Shaping a helical minibinder for a Treponema PIN domain nuclease

A methionine is the landmark of this site on the target, a PIN domain nuclease from Treponema sp. It projects from a helix, flanked by charged residues and close to a hydrophobic patch. The starting binder, 69 residues long, lays two helices across this surface. Nothing here is measured: every structure and every effect on binding is a computed prediction.

Target sequence: MIFVLDASAAFEVAFNRPRADKYRTLLMEADKIIAPHFYINEVSNVLSKYVRGGYINEQNAQLTLALMLQYVDEYEDSGENAVESLHEAIHLNHPAYDMYYFTLARRNAATLLTEDTALAQLAKEQGVFLA

Starting binder: GLDDFSEEELKKMAKATLKILEKLLRETDPDDPEAIDIAMALLSLIALYRRAIREVRRRRRRRGGRRRR

Predicted complex (target, then binder):
Amino acid sequence: MIFVLDASAAFEVAFNRPRADKYRTLLMEADKIIAPHFYINEVSNVLSKYVRGGYINEQNAQLTLALMLQYVDEYEDSGENAVESLHEAIHLNHPAYDMYYFTLARRNAATLLTEDTALAQLAKEQGVFLA
Amino acid sequence: GLDDFSEEELKKMAKATLKILEKLLRETDPDDPEAIDIAMALLSLIALYRRAIREVRRRRRRRGGRRRR
């Protein structure tokens, strides 16, 4: 089973939020975990906010980043699905960066792992598998 | 090392360790500093498991591509 990992689901694990046990099991059962390169940008951005807000220190943020990047087996070049992602963002009236996860999942017949309720609802409506 | 095991053996070991750590975390006061250590251990377990799986697969590609003897 192939999973596309959204940053929100990854942080559910990293910060031990209520659904962390579910995602840990799925990450262990996966044949392959993929994500767009944008996942790295999102993870870095969230961690930077947590450090600046005083919730974690810089050393722990650096360690957490390194570990969260290791969850993903292959990072997919966003240039490969950019045209499709833009098209879907316009057609489905949804932010384009979420469409990189959505189109990657559809292209690979992968299950999308996300805590973003708007993205999850869209995936359900469009027939993209959800965990 | 961990990459000397099959993928199935690695999964089995990781799932067993996962269950132990998740149980310990549930039994630990969320305000106790130890809870942070256990959560970090869980984060590390997932990362180490995925890295080990990738290494096993990489070694198979090298062995499948040529004989060493």

Mutations are always in the binder, and target residues are marked as such. Each variant is made from the incumbent, the best design so far, and judged against it.

1. Q: Does Glu22 to Asn with Leu43 to Phe improve binding? A: No, predicted binding is about the same, so the starting design remains the incumbent. On helix 1, Glu22 forms a salt bridge with target Arg24 but sits near the like charge of target Asp21; neutral Asn hydrogen-bonds to both. On helix 2, Phe43 keeps leucine's contacts with target Ala14, Thr64, Leu67 and Tyr71 and adds target Met68. Some packing fades elsewhere, so gains and losses may cancel.

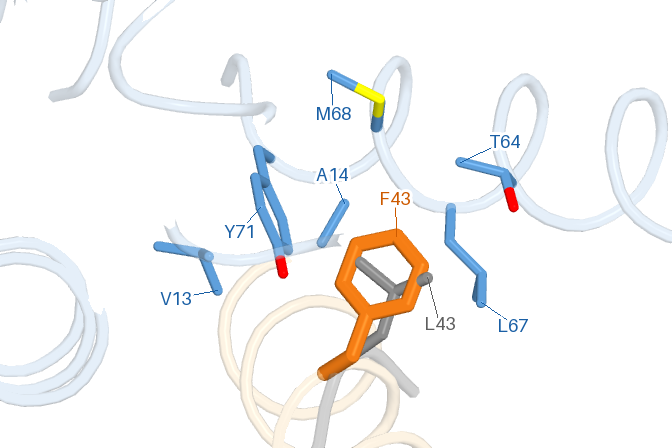
Leu43 to Phe beside target Ala14, Thr64, Leu67, Met68 and Tyr71, with the old side chain gray, the new one orange and target residues blue. Dashes in these pictures mark polar contacts in a single prediction; only those that persist from model to model count as bonds in the text.

2. Q: Does Lys11 to Glu with Leu45 to Ala sacrifice binding strength? A: Yes, predicted strength falls. Lys11, on helix 1, loses its salt bridge to target Glu29, which now faces another acid. On helix 2, Ala45 is too short to pack against target Met28, the landmark methionine, as leucine does. Either loss could be responsible.

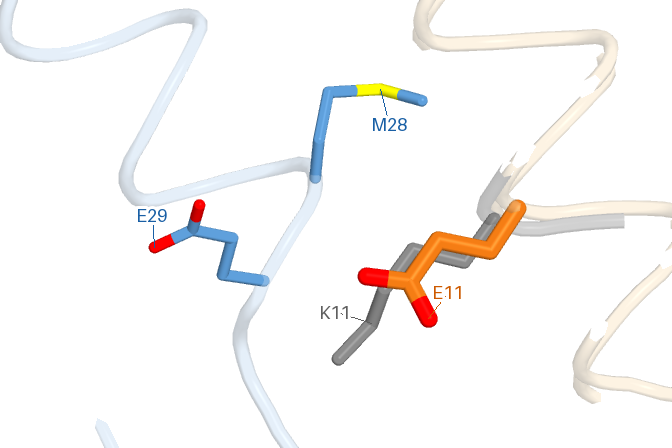
Lys11 to Glu near target Met28 and Glu29.

3. Q: Can I order Arg54 to Lys with Arg57 to Asn without worrying about binding? A: No, binding is expected to drop. On helix 2, Arg54 hydrogen-bonds to target Gln70 and pairs with target Asp73, while Arg57 reaches the backbone of target Asp31. Lys54 only grazes that first aspartate, and Asn57 finds no lasting partner. Positive charge alone seems a poor substitute for arginine's reach and multiple hydrogen-bond donors.

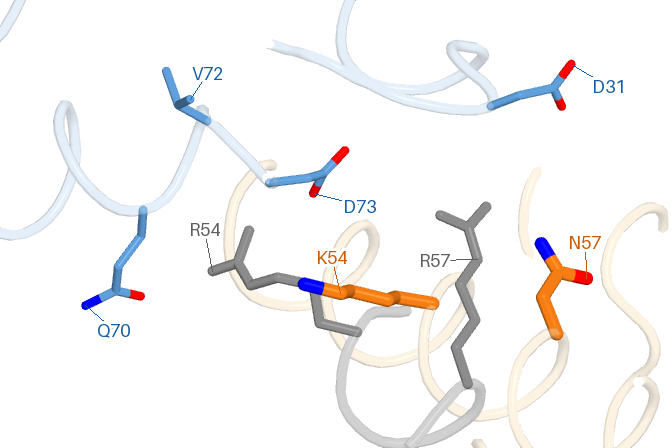
Arg54 to Lys and Arg57 to Asn near target Asp31, Gln70, Val72 and Asp73.

4. Q: After Met40 to Phe and Arg50 to Asp, does the binder hold on more or less avidly? A: Far less avidly, the prediction suggests, and the complex cannot be placed reliably. In the incumbent, both sit on helix 2: Met40 rests on target Leu63, and Arg50 bonds to the backbone of target Leu27 and Ala30 while pairing with target Asp73. Aspartate would repel that acid and cannot donate those bonds, making it the likelier culprit.

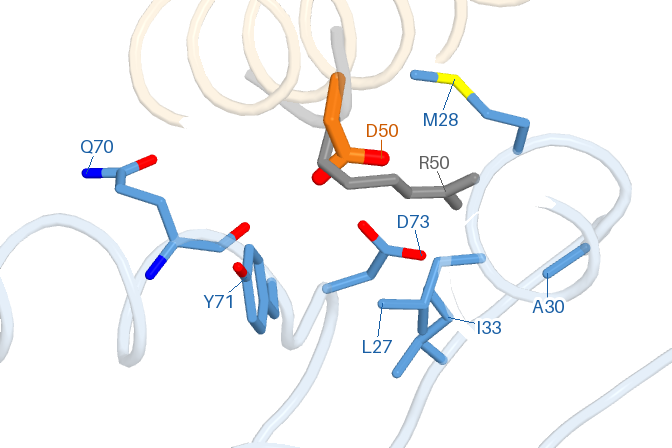
Arg50 to Asp, laid onto the earlier design's pose, near target Leu27, Ala30, Ile33 and Asp73.

5. Q: Is Ala14 to Gly with Ser44 to Ala an improvement? A: Yes, a predicted improvement, and this variant becomes the incumbent. On helix 1, Gly14 gives up most of alanine's contact with target Met28. On helix 2, Ala44 settles against target Leu67, which serine only brushes. Lys11 also gains a salt bridge to target Asp31 and a bond to the backbone of target Glu29. The smaller residues may let the helices reseat, though neither is tested alone.

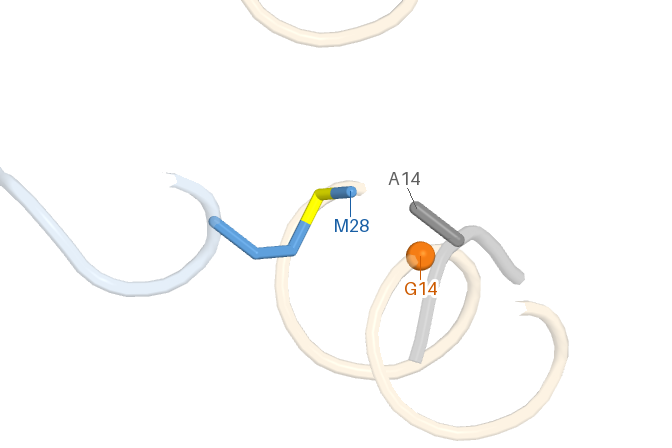
Ala14 to Gly beside target Met28.

6. Q: Does Leu42 to Phe with Arg51 to Tyr cost binding strength? A: Yes, a great deal in the prediction. Both lie on helix 2. Phe42 packs against target Arg24 just as leucine does, and Tyr51 loses only a glancing contact with target Gln70. Glu22's salt bridge and Ala44's packing disappear too, perhaps displaced by the added bulk, but the contacts do not fully explain so large a drop.

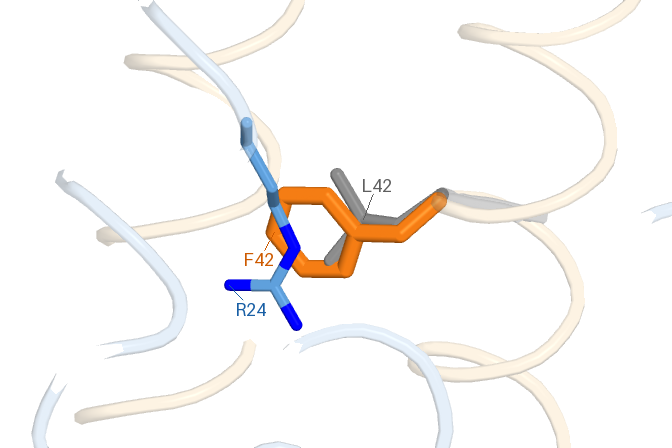
Leu42 to Phe beside target Arg24.

7. Q: Is Leu18 to Ser with Leu25 to Arg safe to order? A: No, binding is expected to fall sharply. On helix 1, Ser18 swaps leucine's packing on target Met28 for hydrogen bonds to target Asp21 and Arg24. Arg25 extends leucine's contact with target Asn16 to target Arg17 and Pro18. Meanwhile, Lys11 loses its newly gained bonds. The new polar contacts apparently cannot repay the loss of hydrophobic cover.

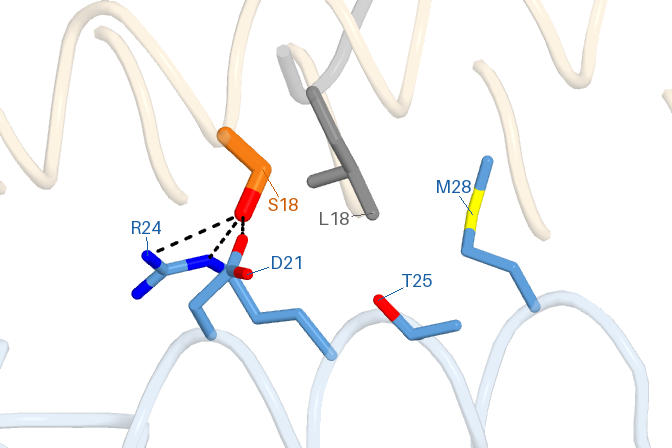
Leu18 to Ser near target Asp21, Arg24, Thr25 and Met28.

8. Q: After Arg50 to Met and Arg51 to Lys, is binding more or less avid? A: Much less avid, by prediction. Met50 packs against target Leu27 and Tyr71 but has none of arginine's backbone hydrogen bonds or its salt bridge to target Asp73. Lys51 skims target Gln70 as before. That points to position 50, where a nonpolar chain leaves the target's polar groups without their partner.

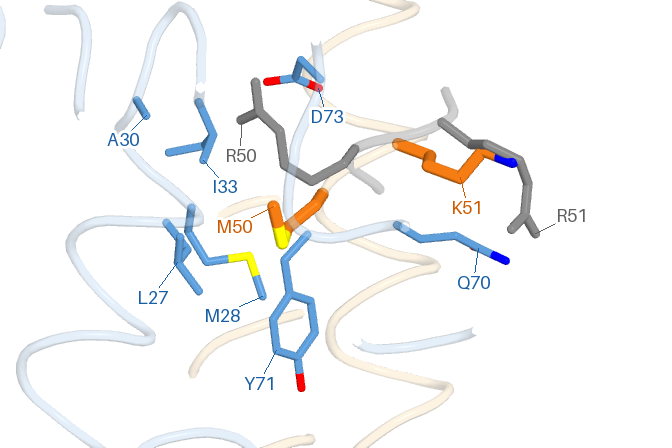
Arg50 to Met and Arg51 to Lys near target Leu27, Ala30, Gln70, Tyr71 and Asp73.

9. Q: Does Met40 to Asn with Tyr49 to Leu improve binding? A: No, the prediction is a large regression. Asn40 keeps methionine's contact with target Leu63, adds target Leu67 and hydrogen-bonds to target Thr64. Further along helix 2, Leu49 packs on target Met28 as tyrosine does. Ile46 and Ala47 lose their contacts with target Leu27 and Leu67, respectively. An amide may suit this oily patch poorly, although losing the aromatic ring could matter too.

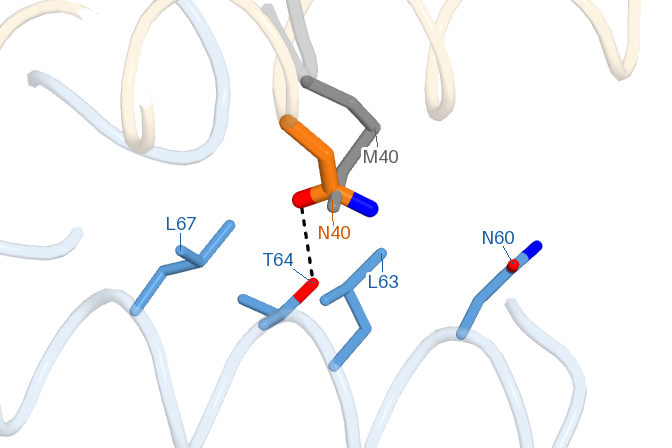
Met40 to Asn near target Asn60, Leu63, Thr64 and Leu67.

10. Q: Does Lys11 to Gly with Glu22 to Arg sacrifice strength? A: Yes, modelled binding weakens. Arg22 trades the salt bridge with target Arg24 for one with target Asp21 and adds a hydrogen bond to target Thr25. Gly11, however, abandons lysine's hold on target Glu29 and Asp31. As in variant 2, removing this lysine accompanies a decline, which suggests it matters.

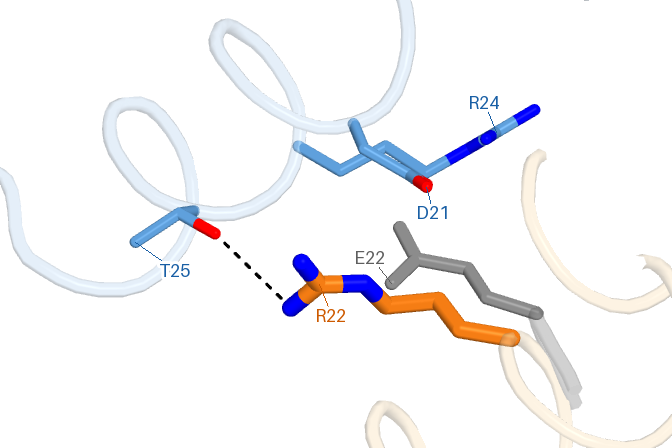
Glu22 to Arg near target Asp21, Arg24 and Thr25.

11. Q: Can I order Lys15 to Leu with Leu43 to Met and expect to keep binding? A: Yes, predicted binding improves, and this is the new incumbent. On helix 1, Leu15 gives up a salt bridge to target Glu29 but still packs against it and target Met28, adding target Thr25. Met43 keeps target Ala14, Thr64 and Leu67 while letting go of target Tyr71. Better nonpolar cover at 15 or a more adaptable chain at 43 could explain the gain.

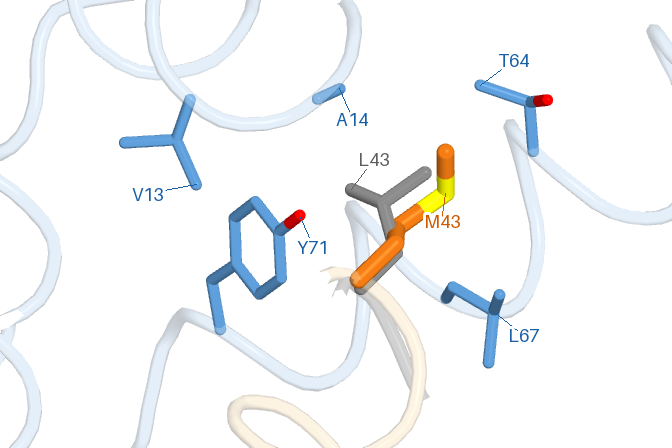
Leu43 to Met near target Ala14, Thr64, Leu67 and Tyr71.

12. Q: After Arg50 to Tyr and Arg54 to Leu, does the binder grip more or less avidly? A: Far less avidly in the prediction, which yields no trustworthy arrangement of the complex. The incumbent's arginines both pair with target Asp73 and bond to the backbone of target Leu27, Ala30, Gln70 and Val72. Two uncharged replacements presumably cannot sustain that network.

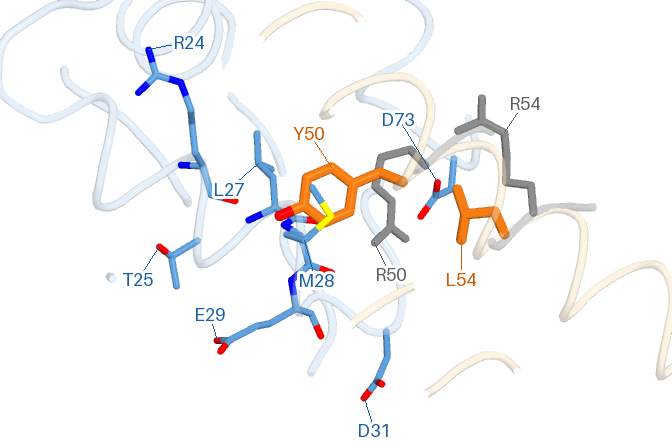
Arg50 to Tyr and Arg54 to Leu, laid onto the earlier design's pose, near target Leu27, Met28, Asp31 and Asp73.

13. Q: Is Leu42 to Arg with Ile46 to Met an improvement? A: No, predicted binding is much worse. Arg42 hydrogen-bonds to target Asn16 but puts a positive charge beside target Arg24, where leucine packs. One helical turn away, Met46 keeps target Leu27 and Tyr71 and reaches target Val13, but drops isoleucine's contact with that same arginine. Repulsion and lost packing around it are plausible causes.

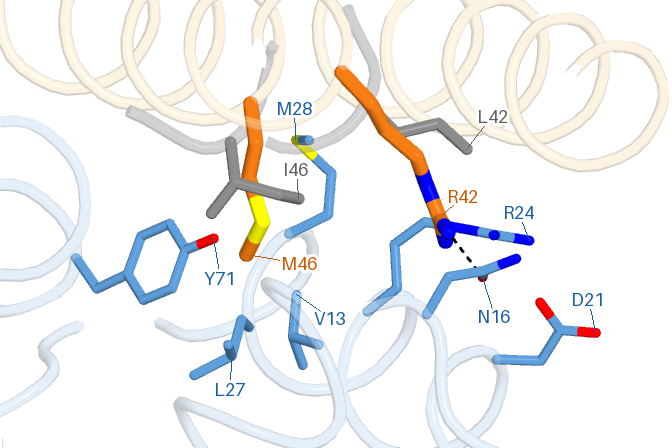
Leu42 to Arg and Ile46 to Met near target Val13, Asn16, Arg24, Leu27 and Tyr71.

14. Q: Does Leu18 to Gln with Met43 to Ile give up binding strength? A: Yes, computed strength declines. Gln18 still lies against target Arg24 and adds a hydrogen bond to target Thr25. Ile43 keeps target Ala14 and Leu67 but loses target Thr64. A side chain that branches close to the backbone may fit here less well, though the polar Gln18 could share the blame.

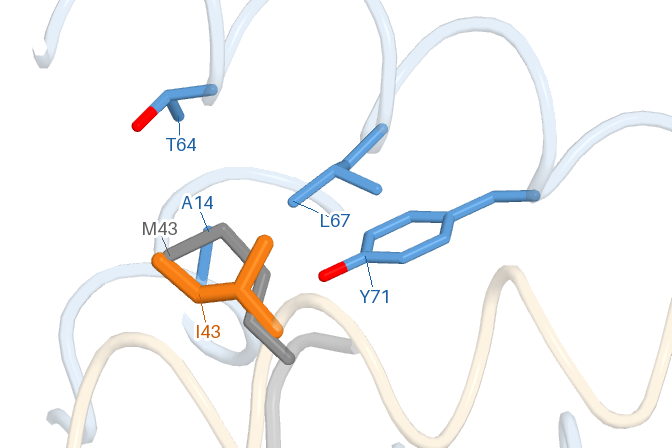
Met43 to Ile near target Ala14, Thr64, Leu67 and Tyr71.

15. Q: Can I order Leu18 to Met with Met43 to Val without losing binding? A: No, a drop is predicted. Met18 widens leucine's contact with target Arg24 to include target Thr25 and Met28. Val43 picks up target Tyr71 but, like isoleucine, misses target Thr64. This echo of variant 14 suggests that reach matters at 43, although both variants also replace Leu18.

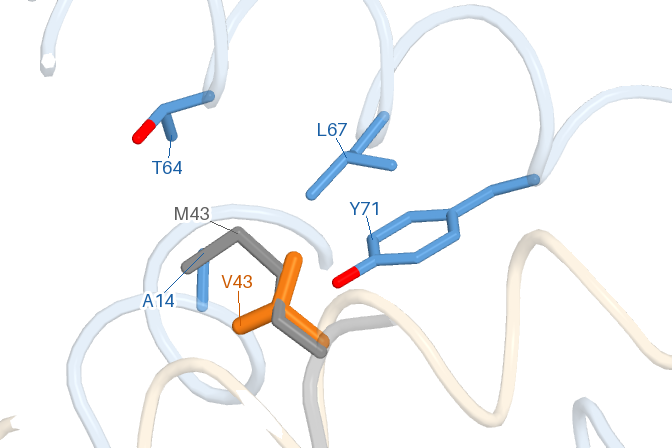
Met43 to Val near target Ala14, Thr64, Leu67 and Tyr71.

16. Q: After Ala39 to Ile and Arg66 to Gly, does the binder bind more or less avidly? A: More avidly, the prediction suggests, so both mutations are kept. On helix 2, Ile39 packs against target Asn16, with which alanine has no stable contact. Position 66, in the binder's tail, stays clear of the target either way. The added packing is the likelier explanation, though it is not isolated.

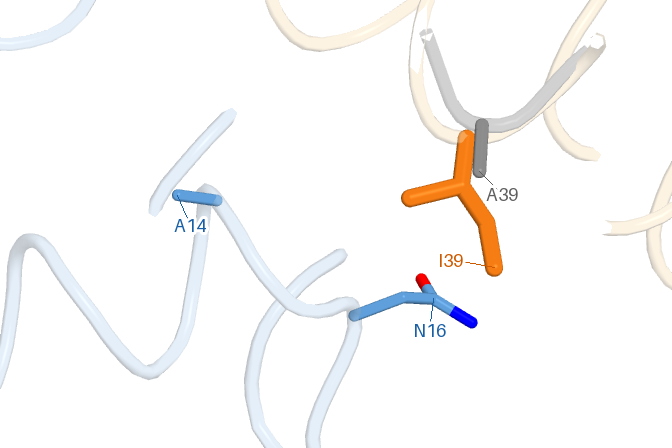
Ala39 to Ile near target Ala14 and Asn16.

Variant 16 is the best design overall, with a confidently modelled interface and far better predicted binding than the start. It carries Ala14 to Gly, Lys15 to Leu, Ala39 to Ile, Leu43 to Met, Ser44 to Ala and Arg66 to Gly.

Final binder: GLDDFSEEELKKMGLATLKILEKLLRETDPDDPEAIDIIMALMALIALYRRAIREVRRRRRRRGGGRRR

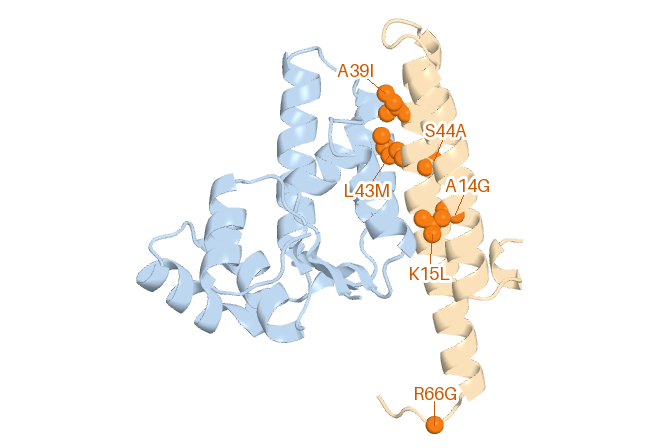
The final complex, with the target pale blue, the binder pale orange and side chains that differ from the start as orange spheres.

So what does this target want? Since mutations come in pairs, individual preferences are inferences. The predictions most clearly favor arginines at binder positions 50 and 54, joined by Arg57, to engage target Asp73 and nearby backbone carbonyls. They also favor lysine at 11, facing target Glu29 and Asp31.

Elsewhere they favor well-fitted, largely nonpolar side chains. Binder Leu15, Leu45 and Tyr49 cover target Met28, while binder Leu18, Leu42 and Ile46 line target Arg24. Binder Met40, Met43 and Ala44 meet the patch around target Leu63 and Leu67, Ile39 reaches target Asn16, and position 14 can stay tiny.

The predictions disfavor replacing those arginines or Lys11, putting a ring or positive charge at 42, using Ile or Val at 43, and introducing polar residues at 18 or 40, even when they bring new hydrogen bonds.